The target is a Sphingomonadales protein containing an archaeal/bacterial peptidase C-terminal domain, and its sequence, possibly a single domain, is: MRRFSTASVFGAALLAAVPALAQDEWEQQVQKLIERAGESYSENGYHYGGFTRTGSLRDGATERVTVRLGSNVDNQLVGVCDTDCSDLDLILLDSDGDQVDSDVADDDVPIVSLRPSRDGVYTIEVRMIDCDENPCRYGIQQFIK

The starting design was a 79-residue minibinder: QKKKKKKKKKRMKKIQQKIKNLLYEIITLIREIAKNVNGGGGDDDDKKKKKEKYLEKLEKALKKLIFYINIIIALLKVD

Predicted structure:
Amino acid sequence: MRRFSTASVFGAALLAAVPALAQDEWEQQVQKLIERAGESYSENGYHYGGFTRTGSLRDGATERVTVRLGSNVDNQLVGVCDTDCSDLDLILLDSDGDQVDSDVADDDVPIVSLRPSRDGVYTIEVRMIDCDENPCRYGIQQFIK
Amino acid sequence: QKKKKKKKKKRMKKIQQKIKNLLYEIITLIREIAKNVNGGGGDDDDKKKKKEKYLEKLEKALKKLIFYINIIIALLKVD
């Protein structure tokens, strides 16, 4: 007959409250601008969508991010950027790489939108057209109605 | 500080110019929409499509205008 004494080794899980990393000023500007867009969109019957992207880009740089857009809703994708950014562009591409909307106006609040007939995966091309002090922080927030 | 105040002033001027440009765009869009209303009814799907495109651009422009105005208000509050 085996005799064993299993003392449950109670590993002290250090519930260290990891302090939230302090955001830099430029990231805080981006988050604040997303909130302002959300306030405006909510007044028009929109809700926050599940897509949020923040990042950094140098002057003239481009990056692409993927988003899933729901069918039969008005999807609004709003770009914002920090105070050093004066021109930000968005291009919305479908799964075949074809442009379905763009906002390349000389401004820093590009808006692309789509109401697809079926759920799909899309690409957002983010272009940092004019950043006065590299890098510039940007954000993209989805709103749906 | 003097450097931060200069940068804020420069940003204010940039936003004011963007608002001005946006207002000119809005005026142009309104004129284009009005042209397509005067086409009358009938089977002109091209005019309807064009009007809807201009209306969509106008809505985007107005949303951006409100957004820029809110930035100006926020800058006036933060000193």

The target site had a helical side, including Leu33, Arg36, Ser40, Tyr41, Glu43 and Asn44, and a side made of strands and loops, where Val109 and Ile111 lay near Asp101, Asp103, Asp107 and Asp108. All structures and outcomes here were computed, not measured. Each mutant was built on and compared with the best design so far, which I'll call the template.

E56I/A74Y yielded a binder predicted to grip the target about as firmly as the starting design. Both changes were in helix 2, one replacing an acid with a hydrophobic side chain and the other adding an aromatic ring. Neither design could be placed reliably on the target, so there were no contacts to compare.

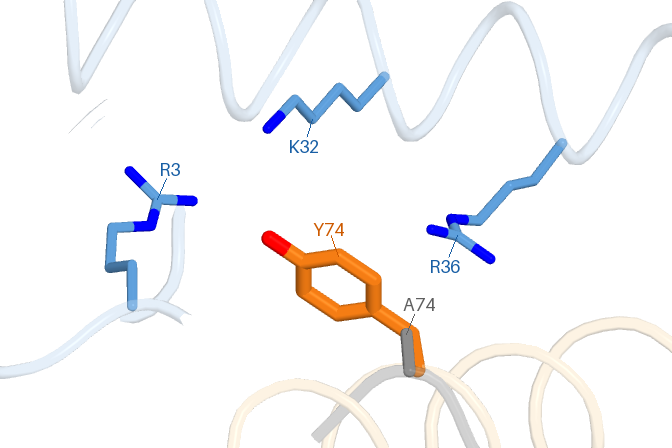
A74Y near target Arg3, Lys32 and Arg36, with the old side chain in gray, the new one in orange and target residues in blue. Here and below, any dashes link polar atoms that lie close in one sampled model; some don't hold up in repeat predictions, and the text doesn't count them.

The binder with K64R was expected to bind less avidly than the template. This helix 2 change kept the positive charge but spread it over a larger group. With the binding mode still uncertain, no contact could explain the drop.

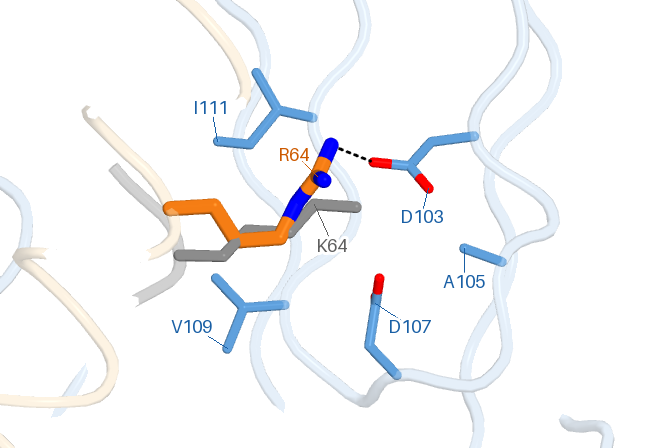
K64R near target Asp103, Asp107, Val109 and Ile111.

K64L, which put a hydrophobic side chain at the same position, weakened predicted binding. Leucine is shorter than lysine and cannot form salt bridges, but again there was no trustworthy complex to show whether that mattered.

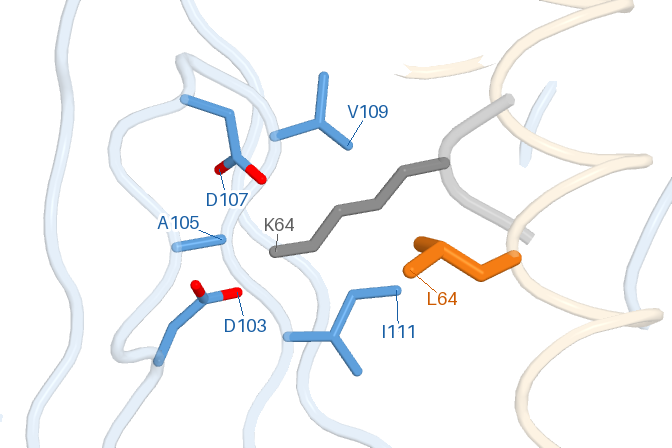
K64L beside target Asp103, Asp107, Val109 and Ile111.

In silico, the K18H/K60A mutant's affinity declined relative to the template. It removed a lysine from each of helices 1 and 2. Its placement remained unresolved, and neither change could be blamed separately.

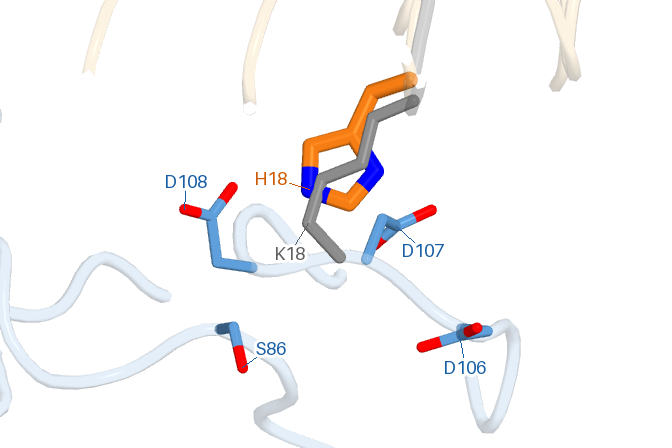
K18H near target Ser86, Asp106, Asp107 and Asp108.

The predicted effect of A74D on binding was positive. The binder now took up a defined position, with its new Asp74 on helix 2 forming a salt bridge to target Arg36. Alanine has no way to pair with that charge, so the carboxylate plausibly helped locate the helix. This mutant became the template.

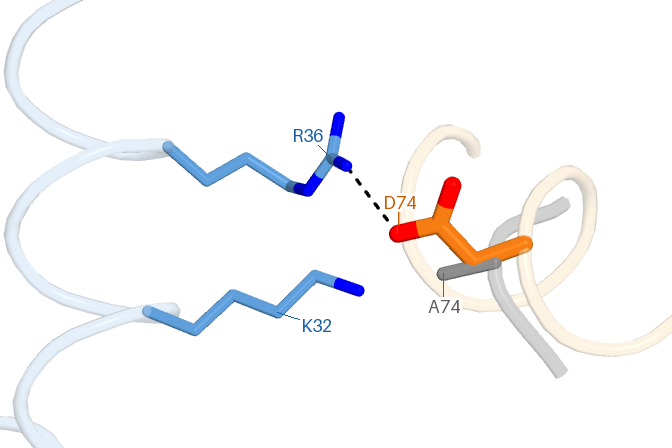
A74D with target Lys32 and Arg36.

K14D/K64R yielded a binder modelled to grip far less firmly than the template. Binder Lys14, on helix 1, had formed a salt bridge with target Asp132, while Lys64 had paired with target Asp103 and Asp107 and lain against Val109 and Ile111. The mutant no longer docked convincingly. An acid facing Asp132 could be repelled, and arginine had already fared poorly at 64, so either change may have contributed.

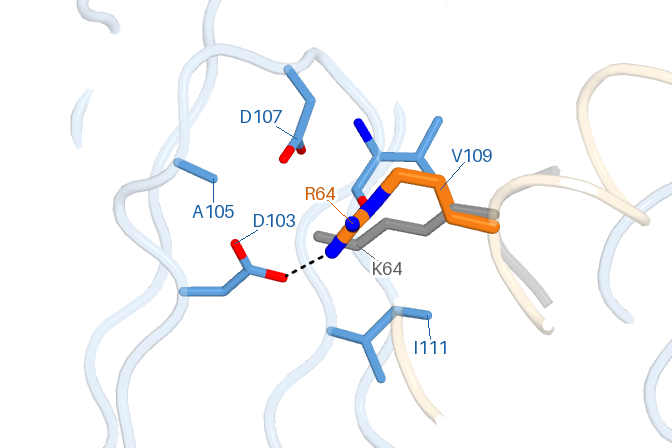
K64R among target Asp103, Ala105, Asp107, Val109 and Ile111.

The binder with K63I was predicted to bind far more avidly than the template. Both the old lysine and the new isoleucine on helix 2 rested against target Tyr41, but isoleucine could do so without bringing a charge into the interface, which may have helped. Elsewhere, binder Glu56 and Glu59 gained hydrogen bonds to target Ser113 and Tyr46, respectively, while binder Lys18 and Lys60 lost theirs to the backbone of target Asp106 and Ile111. K63I was carried forward.

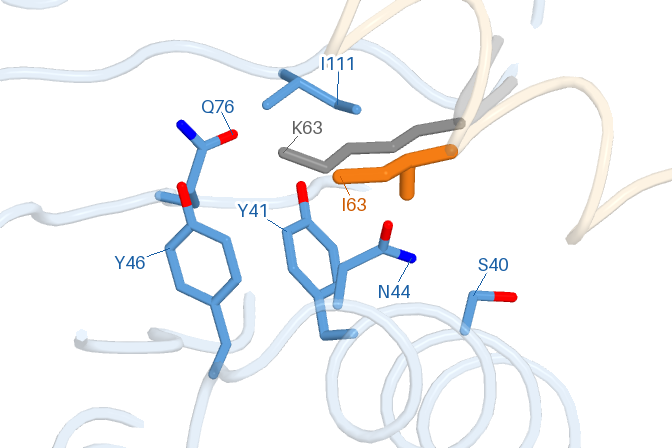
K63I with target Ser40, Tyr41, Asn44 and Tyr46.

K64F, an aromatic replacement, greatly weakened computed binding. The ring still touched target Ile111, but the salt bridges to Asp103 and Asp107 and the contact with Val109 were gone. Binder Lys14 also lost its pairing with target Asp132. Extra packing by binder Ile63 apparently could not make up for a wholly nonpolar group beside the target's acids.

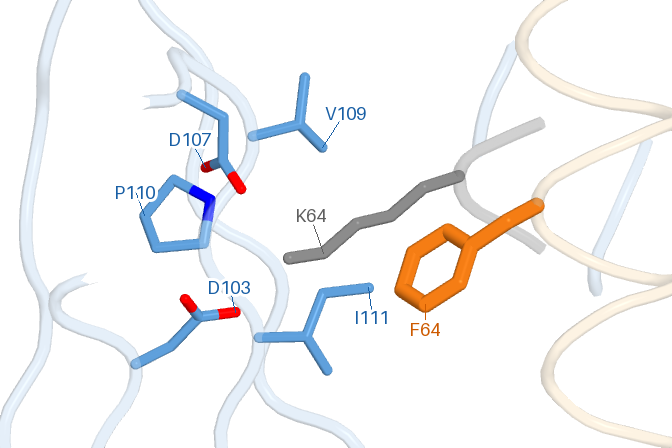
K64F near target Asp103, Asp107, Val109 and Ile111.

In silico, the I63H mutant's affinity was on par with the template's. Histidine kept the contact with target Tyr41, leaned on Asn44 and hydrogen bonded to Ser40 and Asn44. The position therefore seemed to accept a polar, mostly neutral ring as well as a hydrocarbon, although the added bonds brought no net gain. Ile63 stayed.

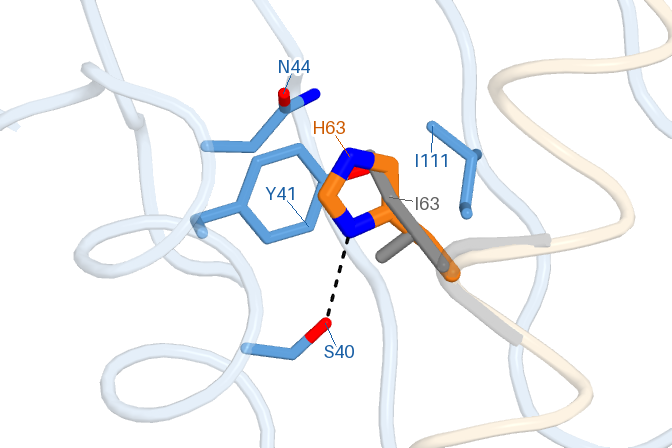
I63H with target Ser40, Tyr41, Asn44 and Ile111.

The modelled effect of E56R was neutral. Binder Glu56 had hydrogen bonded to target Ser113 while sitting close to the like-charged Asp101, whereas arginine found no lasting partner. Losing a bond and relieving a repulsion may have roughly cancelled, and the template was unchanged.

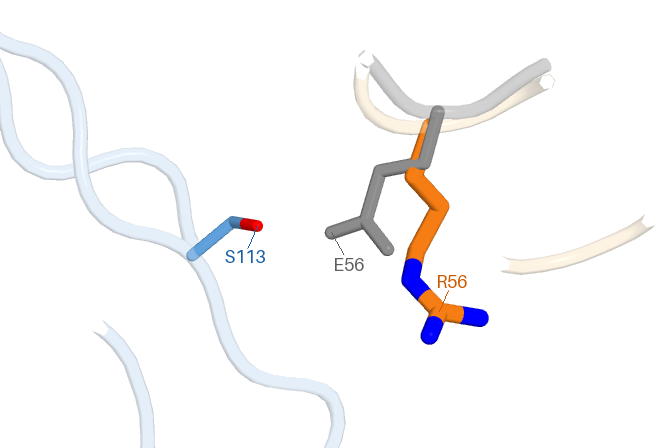
E56R near target Ser113.

Y68R yielded a binder predicted to hold the target far less firmly than the template did. Tyr68, on helix 2, had hydrogen bonded to target Asp108 and packed against Val109, and with arginine there the binder had no reliable placement. A positive charge might look attractive near so many aspartates, but this spot apparently suited a ring with a polar tip better.

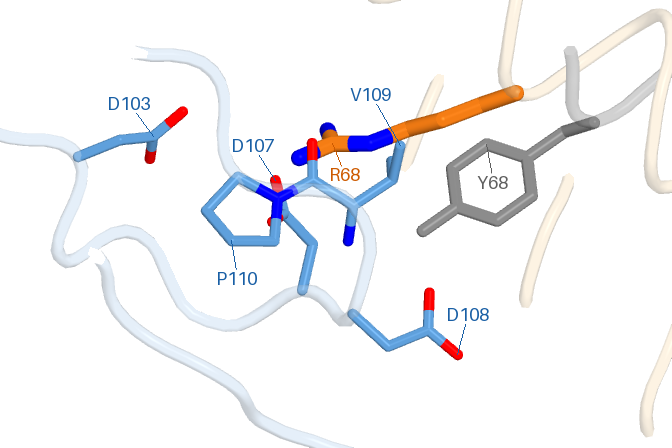
Y68R laid onto the template's pose, near target Asp107, Asp108 and Val109.

The binder with K64A was expected to bind much less avidly than the template. Alanine made no steady contact, giving up the salt bridges to target Asp103 and Asp107 along with the packing against Val109 and Ile111. A new salt bridge from binder Lys18 to target Asp108 did not rescue it. Lysine had probably been useful for its hydrocarbon stem as well as its charged tip.

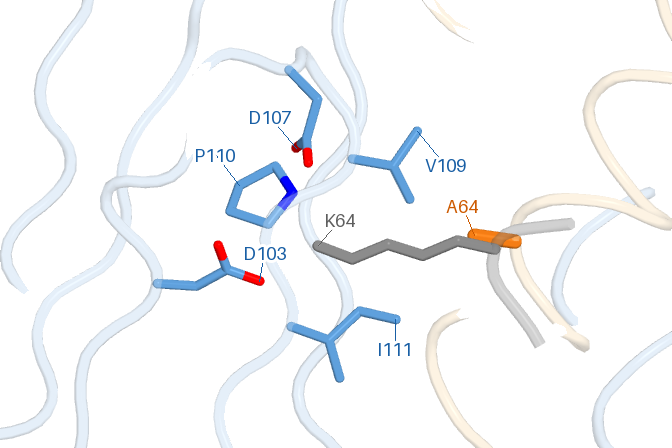
K64A with target Asp103, Asp107, Val109 and Ile111.

K60Y, a turn earlier on helix 2, sharply weakened predicted binding. Lysine had formed a salt bridge with target Asp101, hydrogen bonded to Ser113 and lain along Ile111. Tyrosine instead hydrogen bonded to the target's Asp74 and Gln76, and the binder shifted, losing the link from its Lys14 to target Asp132. The bulky, uncharged ring seemed a poor fit for the original arrangement.

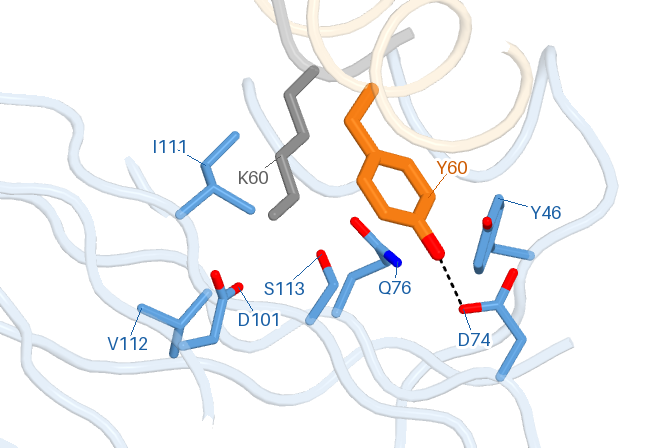
K60Y near target Asp74, Gln76, Asp101, Ile111 and Ser113.

In silico, the K64Y mutant's affinity roughly matched the template's. Tyrosine gave up the salt bridges but kept the packing against target Val109 and Ile111, and it hydrogen bonded to the Val109 backbone. Binder Ile63 and Ile66 also gained contacts on the target helix. Since phenylalanine had fared so badly, the hydroxyl probably supplied an alternative polar anchor. The template kept Lys64.

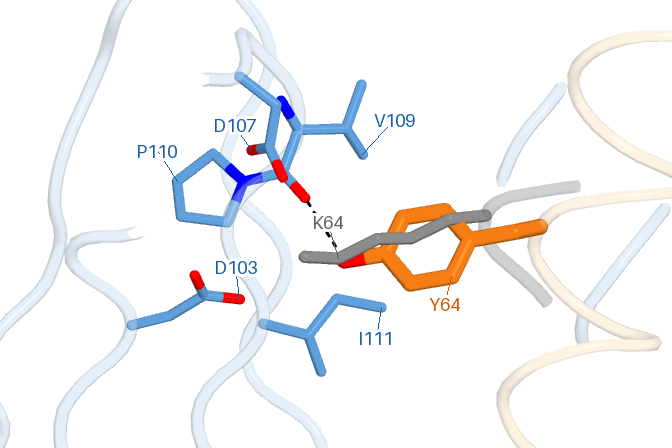
K64Y beside target Asp103, Asp107, Val109 and Ile111.

The computed effect of I66Q/N70K was positive. On helix 2, Ile66 had rested against target Ser40, and Asn70 had only grazed Arg36, Glu39 and Ser40. Gln66 now hydrogen bonded to target Glu43 and Asn44, while the longer Lys70 packed against the residues asparagine had grazed and formed a salt bridge with Glu43. Binder Ile63 and Ile71 gained packing too. Long polar side chains seemed to suit this face, though neither change was tested alone. Both entered the template.

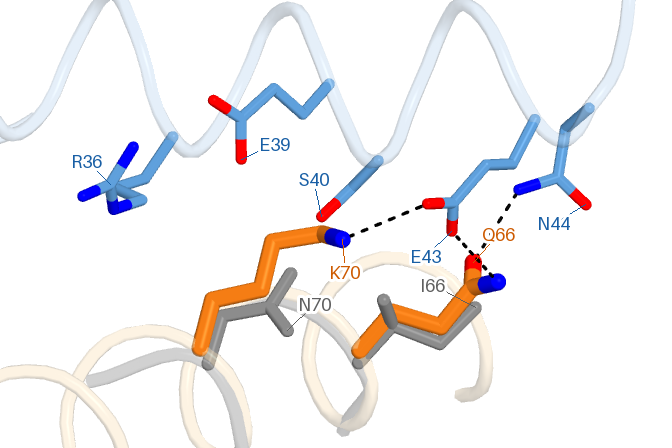
I66Q/N70K with target Arg36, Glu39, Ser40, Glu43 and Asn44.

K10R/Q66S yielded a binder expected to grip about as firmly as the new template. Position 10, on helix 1, had no persistent target contact with either side chain. Ser66 kept a hydrogen bond to target Glu43 and exchanged Asn44 for Ser40, suggesting that a small polar residue could serve here too. Neither change was kept.

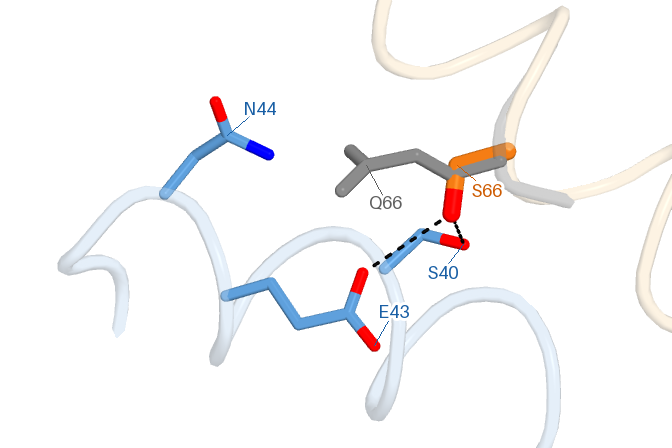
Q66S near target Ser40, Glu43 and Asn44.

The binder with Y68H/D74W was predicted to bind less avidly than the template. His68 preserved tyrosine's hydrogen bond to target Asp108 and its contact with Val109. Trp74 still lay against target Arg36 but could not form the salt bridge. That lost pairing was a plausible cause, although the smaller ring at 68 and contacts lost elsewhere may also have counted.

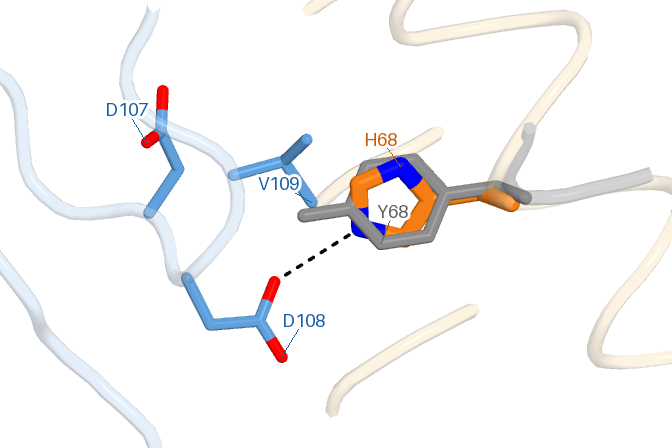
Y68H with target Asp107, Asp108 and Val109.

F67H/D74N, a pair of helix 2 changes, weakened modelled binding. Phe67 had nestled among target Leu33, Arg36, Ala37, Val80 and Val109, and the smaller, more polar histidine no longer reached Val80. Asn74 hydrogen bonded to target Arg36 in place of the salt bridge, and binder Lys70 and Ile71 lost their packing against that arginine. Poorer hydrophobic filling, the missing charge, or both could have been responsible.

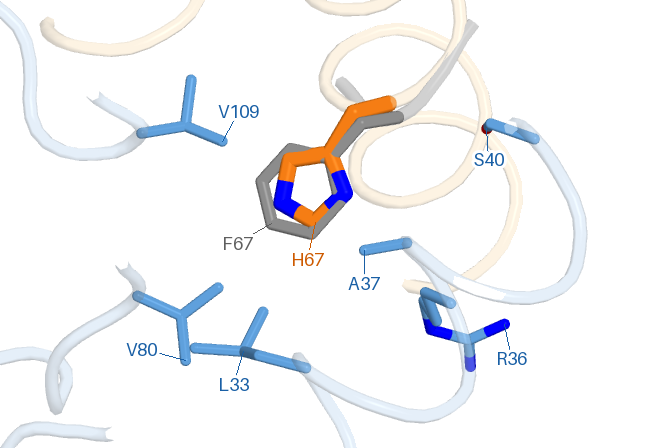
F67H among target Leu33, Arg36, Ala37, Val80 and Val109.

The best design overall carried K63I/I66Q/N70K/A74D and was predicted to bind far better than the start, with a confidently modelled interface: QKKKKKKKKKRMKKIQQKIKNLLYEIITLIREIAKNVNGGGGDDDDKKKKKEKYLEKLEKALIKLQFYIKIIIDLLKVD

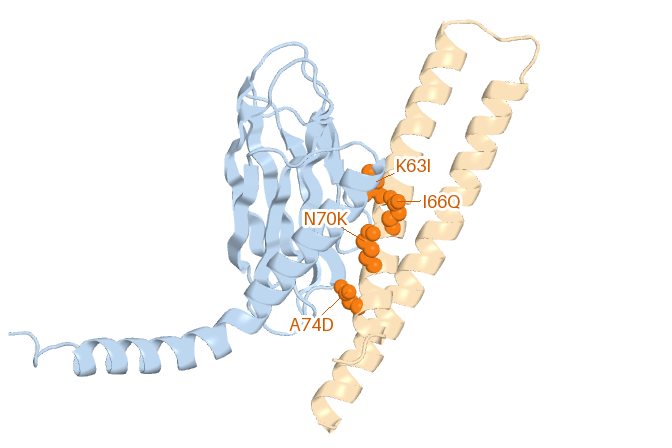
The final complex, with the target in pale blue, the binder in pale orange and side chains that differ from the start as orange spheres.

For this target, the predictions favored a binder whose helix 2 carried most of the interface, supported from helix 1 by Arg11 against target Thr83 and Lys18 against Ser86 and Asp107. At the center, they favored hydrophobic Phe67 and Ile71 over target Leu33 and its neighbors, isoleucine or histidine at 63 against target Tyr41, and Tyr68 spanning target Asp108 and Val109.

Around that center, they favored matched polar groups: Lys60 facing target Asp101, Lys64 facing Asp103 and Asp107 (or a tyrosine bonding to the nearby backbone), a hydrogen bonding residue at 66 with Lys70 near target Glu43, and an aspartate at 74 facing target Arg36. They argued against lysine at binder position 63, purely nonpolar residues or arginine at 64, tyrosine at 60 and arginine at 68. Mutants that removed the acid at 74 also lost predicted affinity, though each carried a second change.